# Antibody substitutions against a biotin carboxyl carrier protein

The target was the biotin carboxyl carrier protein subunit of acetyl-CoA carboxylase, from Gammaproteobacteria.

Target sequence: MPREIRSVVTGTVYQIEVAAGEQVKLGADLIILESMKMEIPIVAETDGTVIEVYCNEGDSVIEGQVLLMVDPD

Starting antibody Fv, numbered sequentially along each chain: VH: EVQLVQSGAEVKKPGASVKVSCKASGYRFRIYSIHWVRQAPGQGLEWIGGIFVRTNETIYRRKFQGRVTMTADTSTSTVYMELSSLRSEDTAVYYCARLNGGSFSYWGQGTLVTVSS VL: DVQVTQSPSSLSASVGDRVTITCRSSQSINADIFLNMLSWYLHKPGKAPQLLIYEASNRASGVPDRFSGSGSGTDFTLTISSLQPEDFATYYCMQKLNLIATFGQGTKVEIK

Predicted complex (target, then binder):
Amino acid sequence: MPREIRSVVTGTVYQIEVAAGEQVKLGADLIILESMKMEIPIVAETDGTVIEVYCNEGDSVIEGQVLLMVDPD
Amino acid sequence: EVQLVQSGAEVKKPGASVKVSCKASGYRFRIYSIHWVRQAPGQGLEWIGGIFVRTNETIYRRKFQGRVTMTADTSTSTVYMELSSLRSEDTAVYYCARLNGGSFSYWGQGTLVTVSS
Amino acid sequence: DVQVTQSPSSLSASVGDRVTITCRSSQSINADIFLNMLSWYLHKPGKAPQLLIYEASNRASGVPDRFSGSGSGTDFTLTISSLQPEDFATYYCMQKLNLIATFGQGTKVEIK
Repeated sequence: MPREIRSVVTGTVYQIEVAAGEQVKLGADLIILESMKMEIPIVAETDGTVIEVYCNEGDSVIEGQVLLMVDPD
Repeated sequence: EVQLVQSGAEVKKPGASVKVSCKASGYRFRIYSIHWVRQAPGQGLEWIGGIFVRTNETIYRRKFQGRVTMTADTSTSTVYMELSSLRSEDTAVYYCARLNGGSFSYWGQGTLVTVSS
Repeated sequence: DVQVTQSPSSLSASVGDRVTITCRSSQSINADIFLNMLSWYLHKPGKAPQLLIYEASNRASGVPDRFSGSGSGTDFTLTISSLQPEDFATYYCMQKLNLIATFGQGTKVEIK
């Protein structure tokens, strides 16, 4: 069942480490955010497949905003 | 600036194939899927399918399964859609579009494909 | 397969009128996830479709505030609060569900 992966902070999308269709492992970096001059990784909480990426690199995002969708194994 | 630039218009006979290209720029090509939508004269928009450009995995609407092939070339940031066994009802404008947040924000300019005897 | 039905199929209206178009989806397997995956597009002959509303109610960049979207469940609405001359076009809703995108049949908005 696909799950939305949401931002844990208000900040900026620094770098997207994954692609739509890509397999990921538990603990893999999905997206790196920048908040308050700190890099904050959003990591995979399961093995799975990235279904869709919702944000662009450089976007401002708010806490709770959907960043991507993952389908757990 | 995100741009999707498509190849030029095509005229084909029934039974032939057509291959339309969509060149992406202004973003990291591998991150987002690219989809194809067409509109035949007097008809609505019709989704054909999409491709995950990093893996070349595809999803096609059932009606097109077996006649459509989508591929991606990451070295040129280009997606291709090939439609085979063309019929007159395949006459349409074909658009590529980038999926983003469950919607299509960025569209190519469209490619007219005319299938006639 | 998901079916997406727009109503009406066409309408005639005058500049300044309030126009309402509805979109109904036949199903959603993951309703909480996919109910917000409804978008609205404007399409004029000779131009690419233009995104108006994403995630049911969010206006796309550069879209005038006379356009608004609402709805939940299986029923969604696009409203144009005061129709302008440039708004005569065909409007489409689109639902994305289980990786499949499905457009409604379109609503043609014509000058009265």

All structures and binding effects described here were computed rather than measured.

## VH R30T

The predicted interaction with the target benefited greatly from VH R30T. In CDR-H1, the arginine had only brushed target I16 through A20 and E22; threonine brushed just A19 and A20. No new contact explained the gain, though shedding a long, flexible side chain without a firm partner may have helped. This design became the template for further substitutions.

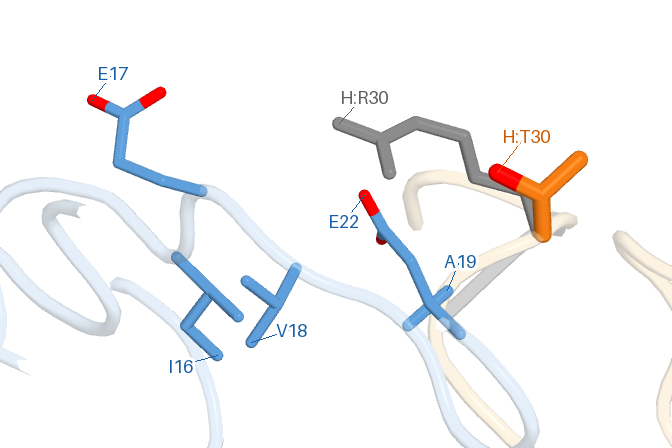
VH R30T, with the old side chain gray, the new one orange, and target I16, E17, V18, A19 and E22 blue. The close-ups each come from a single predicted structure, whose polar contacts are dashed; the text counts only contacts that most of the models share.

## VH N100R

Against the template, the modelled binding of VH N100R was judged far worse. Where this CDR-H3 asparagine had grazed the target, arginine packed against target Y54 and C55 and hydrogen-bonded to the Y54 backbone. VL L35 also gained packing, so the contacts left the loss unexplained.

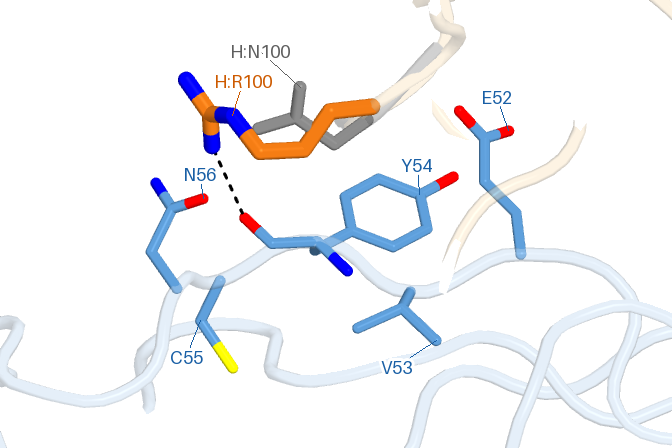
VH N100R beside target Y54, C55 and N56.

## VH I31L

With VH I31L, predicted binding dropped sharply. This CDR-H1 residue kept its backbone hydrogen bond with target A20 and its packing against I16, but exchanged V53 for A19. Because leucine and isoleucine are isomers, the result suggested that the position of the branch mattered.

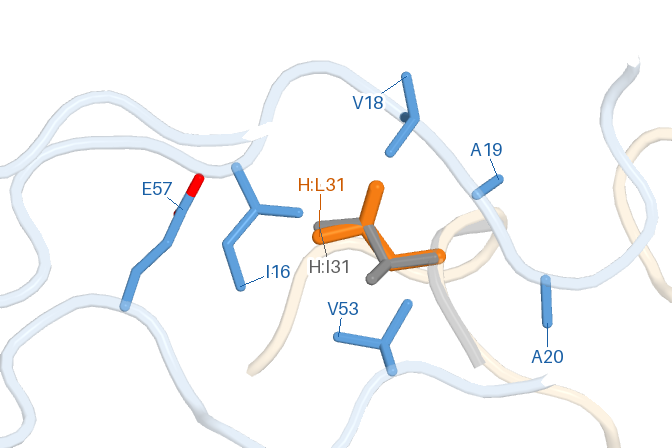
VH I31L among target I16, A19, A20 and V53.

## VL M37L

A complex carrying VL M37L was expected to be about as stable as before. The CDR-L1 methionine had rested against target Y54, whereas leucine only skimmed Y54 and E52. That packing apparently contributed little, and the template stayed unchanged.

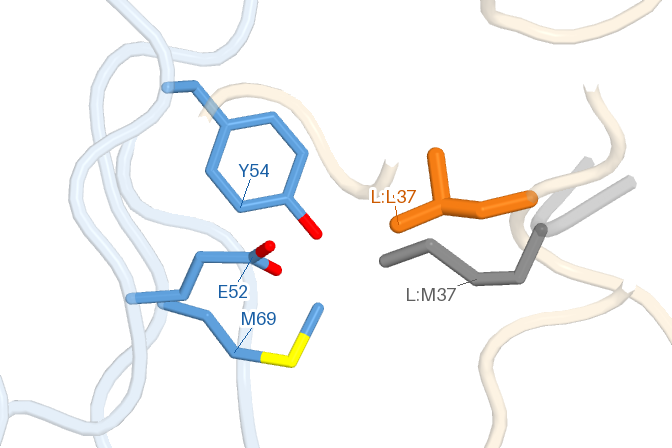
VL M37L near target E52, Y54 and M69.

## VH Y32H

The computed interaction suffered badly with VH Y32H. The CDR-H1 tyrosine had packed against target V53 and hydrogen-bonded to the backbone of C55. The shorter histidine might not span both, but the variant could not be placed reliably on the target.

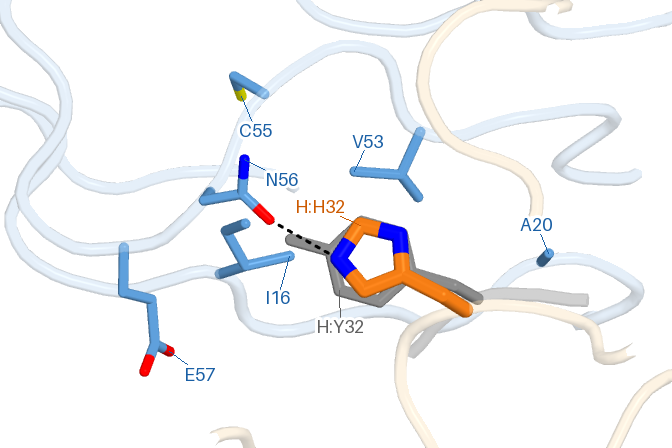
VH Y32H with target V53, C55 and N56.

## VL I33F

The predicted binding of VL I33F was judged roughly equivalent to the template's. In CDR-L1, a glancing contact with target E4 gave way to packing against M1 and P2. Chain ends are often mobile, which may explain why covering this one brought no benefit. The substitution was not kept.

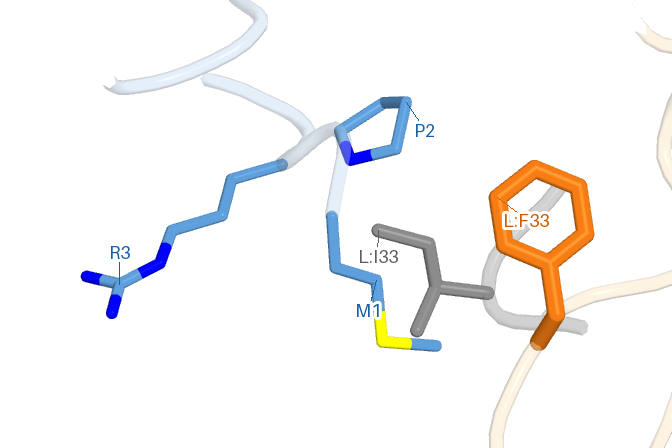
VL I33F beside target M1, P2 and R3.

## VH N100T

Binding rose with VH N100T, according to the model. The asparagine had made only light contact with target E52, V53, Y54 and N56, while threonine packed against Y54. Arginine had also reached Y54, so the advantage probably lay in doing so with a compact side chain. The substitution joined the template.

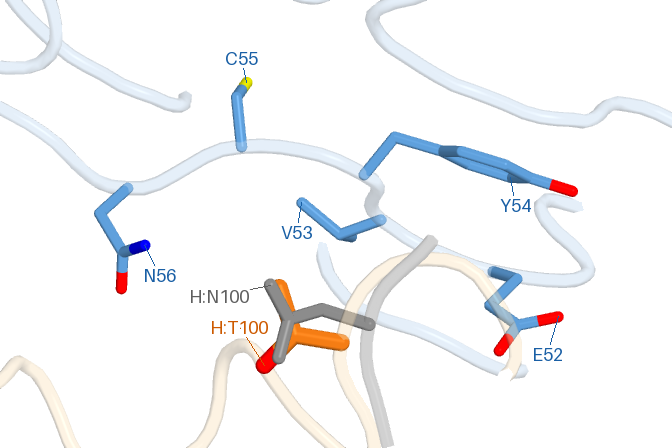
VH N100T alongside target E52 through N56.

## VH I31M

With VH I31M, the complex was expected to be much less stable. No dependable binding geometry emerged to show what replaced the isoleucine's packing against target I16 and V53. As with leucine, hydrophobic character alone seemed insufficient.

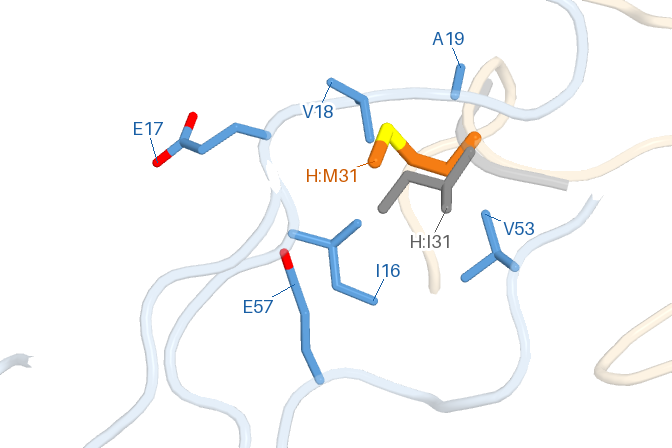
VH I31M with target I16, A19 and V53.

## VH R54H and VH Y106S

The modelled interaction suffered when VH R54H and VH Y106S were combined. In CDR-H2, histidine packed against target A19 and E22 but lacked the arginine's salt bridge to E22. In CDR-H3, serine lost a faint contact with target N56, and the backbone hydrogen bond of VH G101 moved from target V53 to E52. The lost charge pair was a plausible cause, although neither substitution was tested alone.

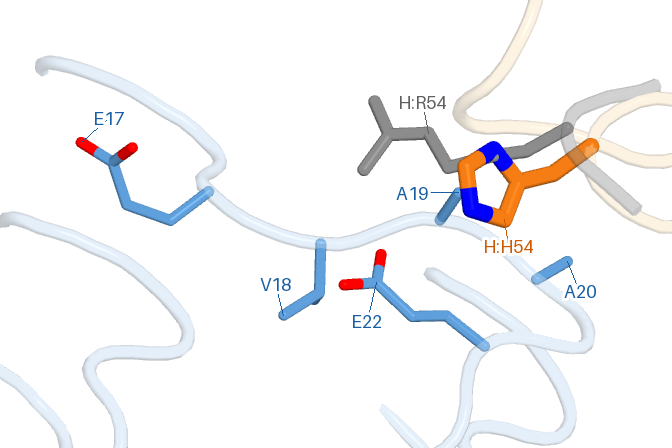
VH R54H near target A19 and E22.

## VL F34L and VL M37S

Compared with the template, the design carrying VL F34L and VL M37S was predicted to bind better. Leucine retained the phenylalanine's packing against target M69 and exchanged P2 for E4. Serine gave up a marginal contact with target Y54 and found no lasting partner. Smaller side chains may have suited CDR-L1, but their contributions could not be separated. Both were carried forward.

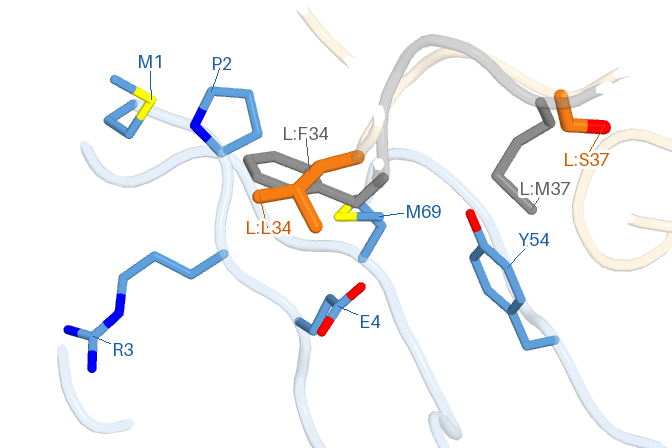
VL F34L and VL M37S with target P2, E4, Y54 and M69.

## VH Y32H and VH F52Y

Computed binding fell steeply with VH Y32H and VH F52Y. Histidine still lay against target V53 but lost the hydrogen bond to the C55 backbone. The new CDR-H2 tyrosine preserved packing against target A20 and G21 and added a hydrogen bond to the I51 backbone. Since VH Y32H had fared poorly alone, it was the likelier cause.

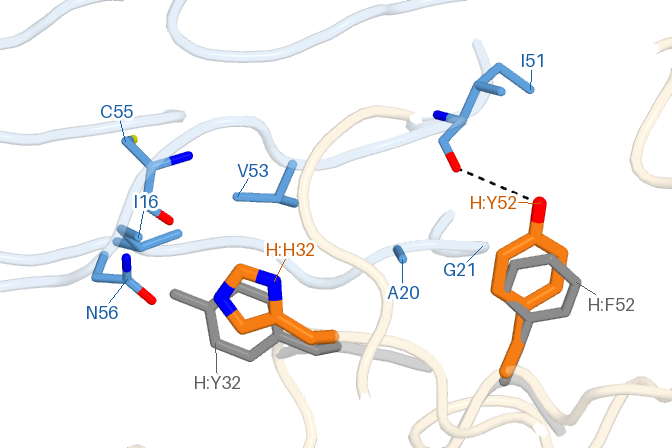
VH Y32H and VH F52Y among target A20, G21, I51, V53 and C55.

## VH L99F

The complex was predicted to be far less stable with VH L99F. This CDR-H3 leucine had scarcely reached target E52, whereas phenylalanine packed against it. A large nonpolar ring beside a carboxylate may have displaced water without supplying a polar partner.

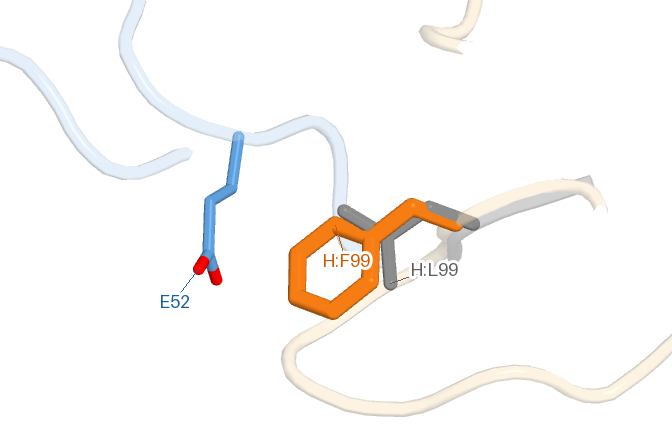
VH L99F beside target E52.

## VH Y32F and VL L35V

The predicted interaction suffered with VH Y32F and VL L35V. Phenylalanine kept the packing against target V53 but, lacking a hydroxyl, lost the bond to the C55 backbone. In CDR-L1, valine met target M69, where leucine had held no consistent contact. Elsewhere, VH T100 lost its packing against target Y54, and VH G102 its hydrogen bond to target E52. The result fitted a role for the hydroxyl without isolating it.

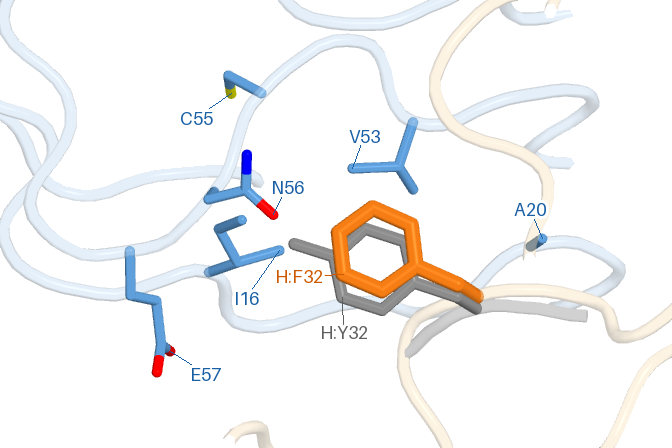
VH Y32F near target V53, C55 and N56.

## VH S33R

Modelled binding of VH S33R was judged much worse than the template's. The small CDR-H1 serine had just touched target A20. Arginine may have lacked room there, but the variant's placement was too uncertain to tell.

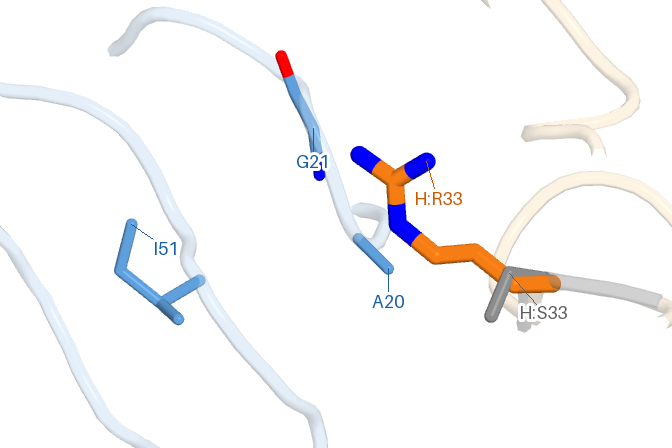
VH S33R laid onto the template's pose, with target A20, G21 and I51.

## VH F52L and VH G101D

With VH F52L and VH G101D, binding dropped greatly in the model. Leucine retained packing against target A20 but lost G21. The CDR-H3 aspartate forfeited the glycine's backbone hydrogen bond with target V53 and packed against Y54, a contact that VH T100 lost. VH R54 gained packing against target E22. Either the missing ring or a disturbed CDR-H3 could have been responsible.

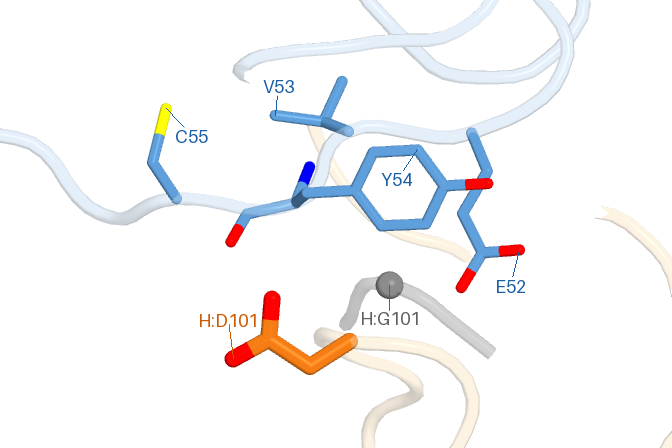
VH G101D beside target E52, V53, Y54 and C55.

## VH I31F

A complex bearing VH I31F was expected to be far less stable. Phenylalanine spread across target I16 through A19 and kept the backbone bond with A20, but, like leucine, lost V53. Broader contact apparently could not replace the isoleucine's fit between target I16 and V53.

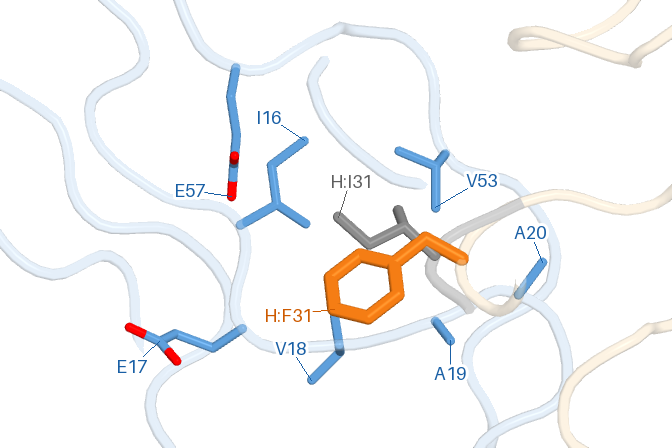
VH I31F with target I16 through A20 and V53.

## The resulting design

The best design combined VH R30T, VH N100T, VL F34L and VL M37S. It was predicted to bind far better than the starting antibody, with a confidently modelled interface.

Final sequences: VH: EVQLVQSGAEVKKPGASVKVSCKASGYRFTIYSIHWVRQAPGQGLEWIGGIFVRTNETIYRRKFQGRVTMTADTSTSTVYMELSSLRSEDTAVYYCARLTGGSFSYWGQGTLVTVSS VL: DVQVTQSPSSLSASVGDRVTITCRSSQSINADILLNSLSWYLHKPGKAPQLLIYEASNRASGVPDRFSGSGSGTDFTLTISSLQPEDFATYYCMQKLNLIATFGQGTKVEIK

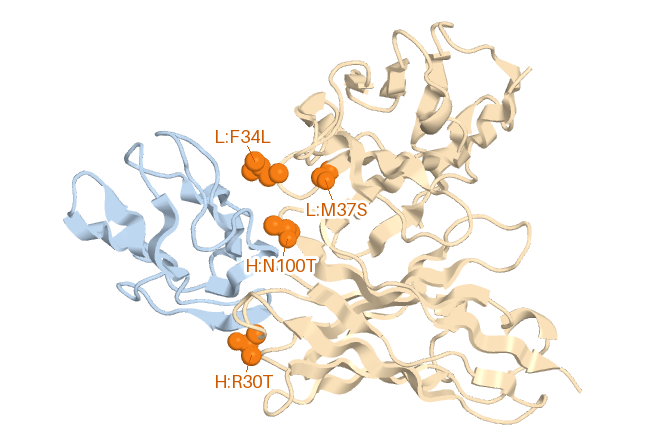
The final complex, with the target pale blue, the binder pale orange and the side chains that differ from the start as orange spheres.

## What the target wants from a binder

The predictions favored an interface carried mainly by VH. Its clearest requirements were isoleucine at VH 31, fitted between target I16 and V53, and tyrosine at VH 32, reaching target V53 and the C55 backbone. Compact threonines were preferred at VH 30 and at VH 100, the latter against target Y54.

Other features of the best design were not tested separately. The ring of VH F52 covered target A20 and G21, while VH G101 and G102 made backbone hydrogen bonds to target V53 and E52. VH R28, VH R54 and VL K96 formed salt bridges with target E57, E22 and E52, respectively, and VH R98 hydrogen-bonded to target N56. VL L34, favored together with VL S37, packed against target E4 and M69.

The predictions argued against arginine at VH 30, 33 or 100, phenylalanine at VH 99, reshaping VH 31 and giving up the VH Y32 hydroxyl. They favored close fit over added bulk, even when the bulk brought new contacts.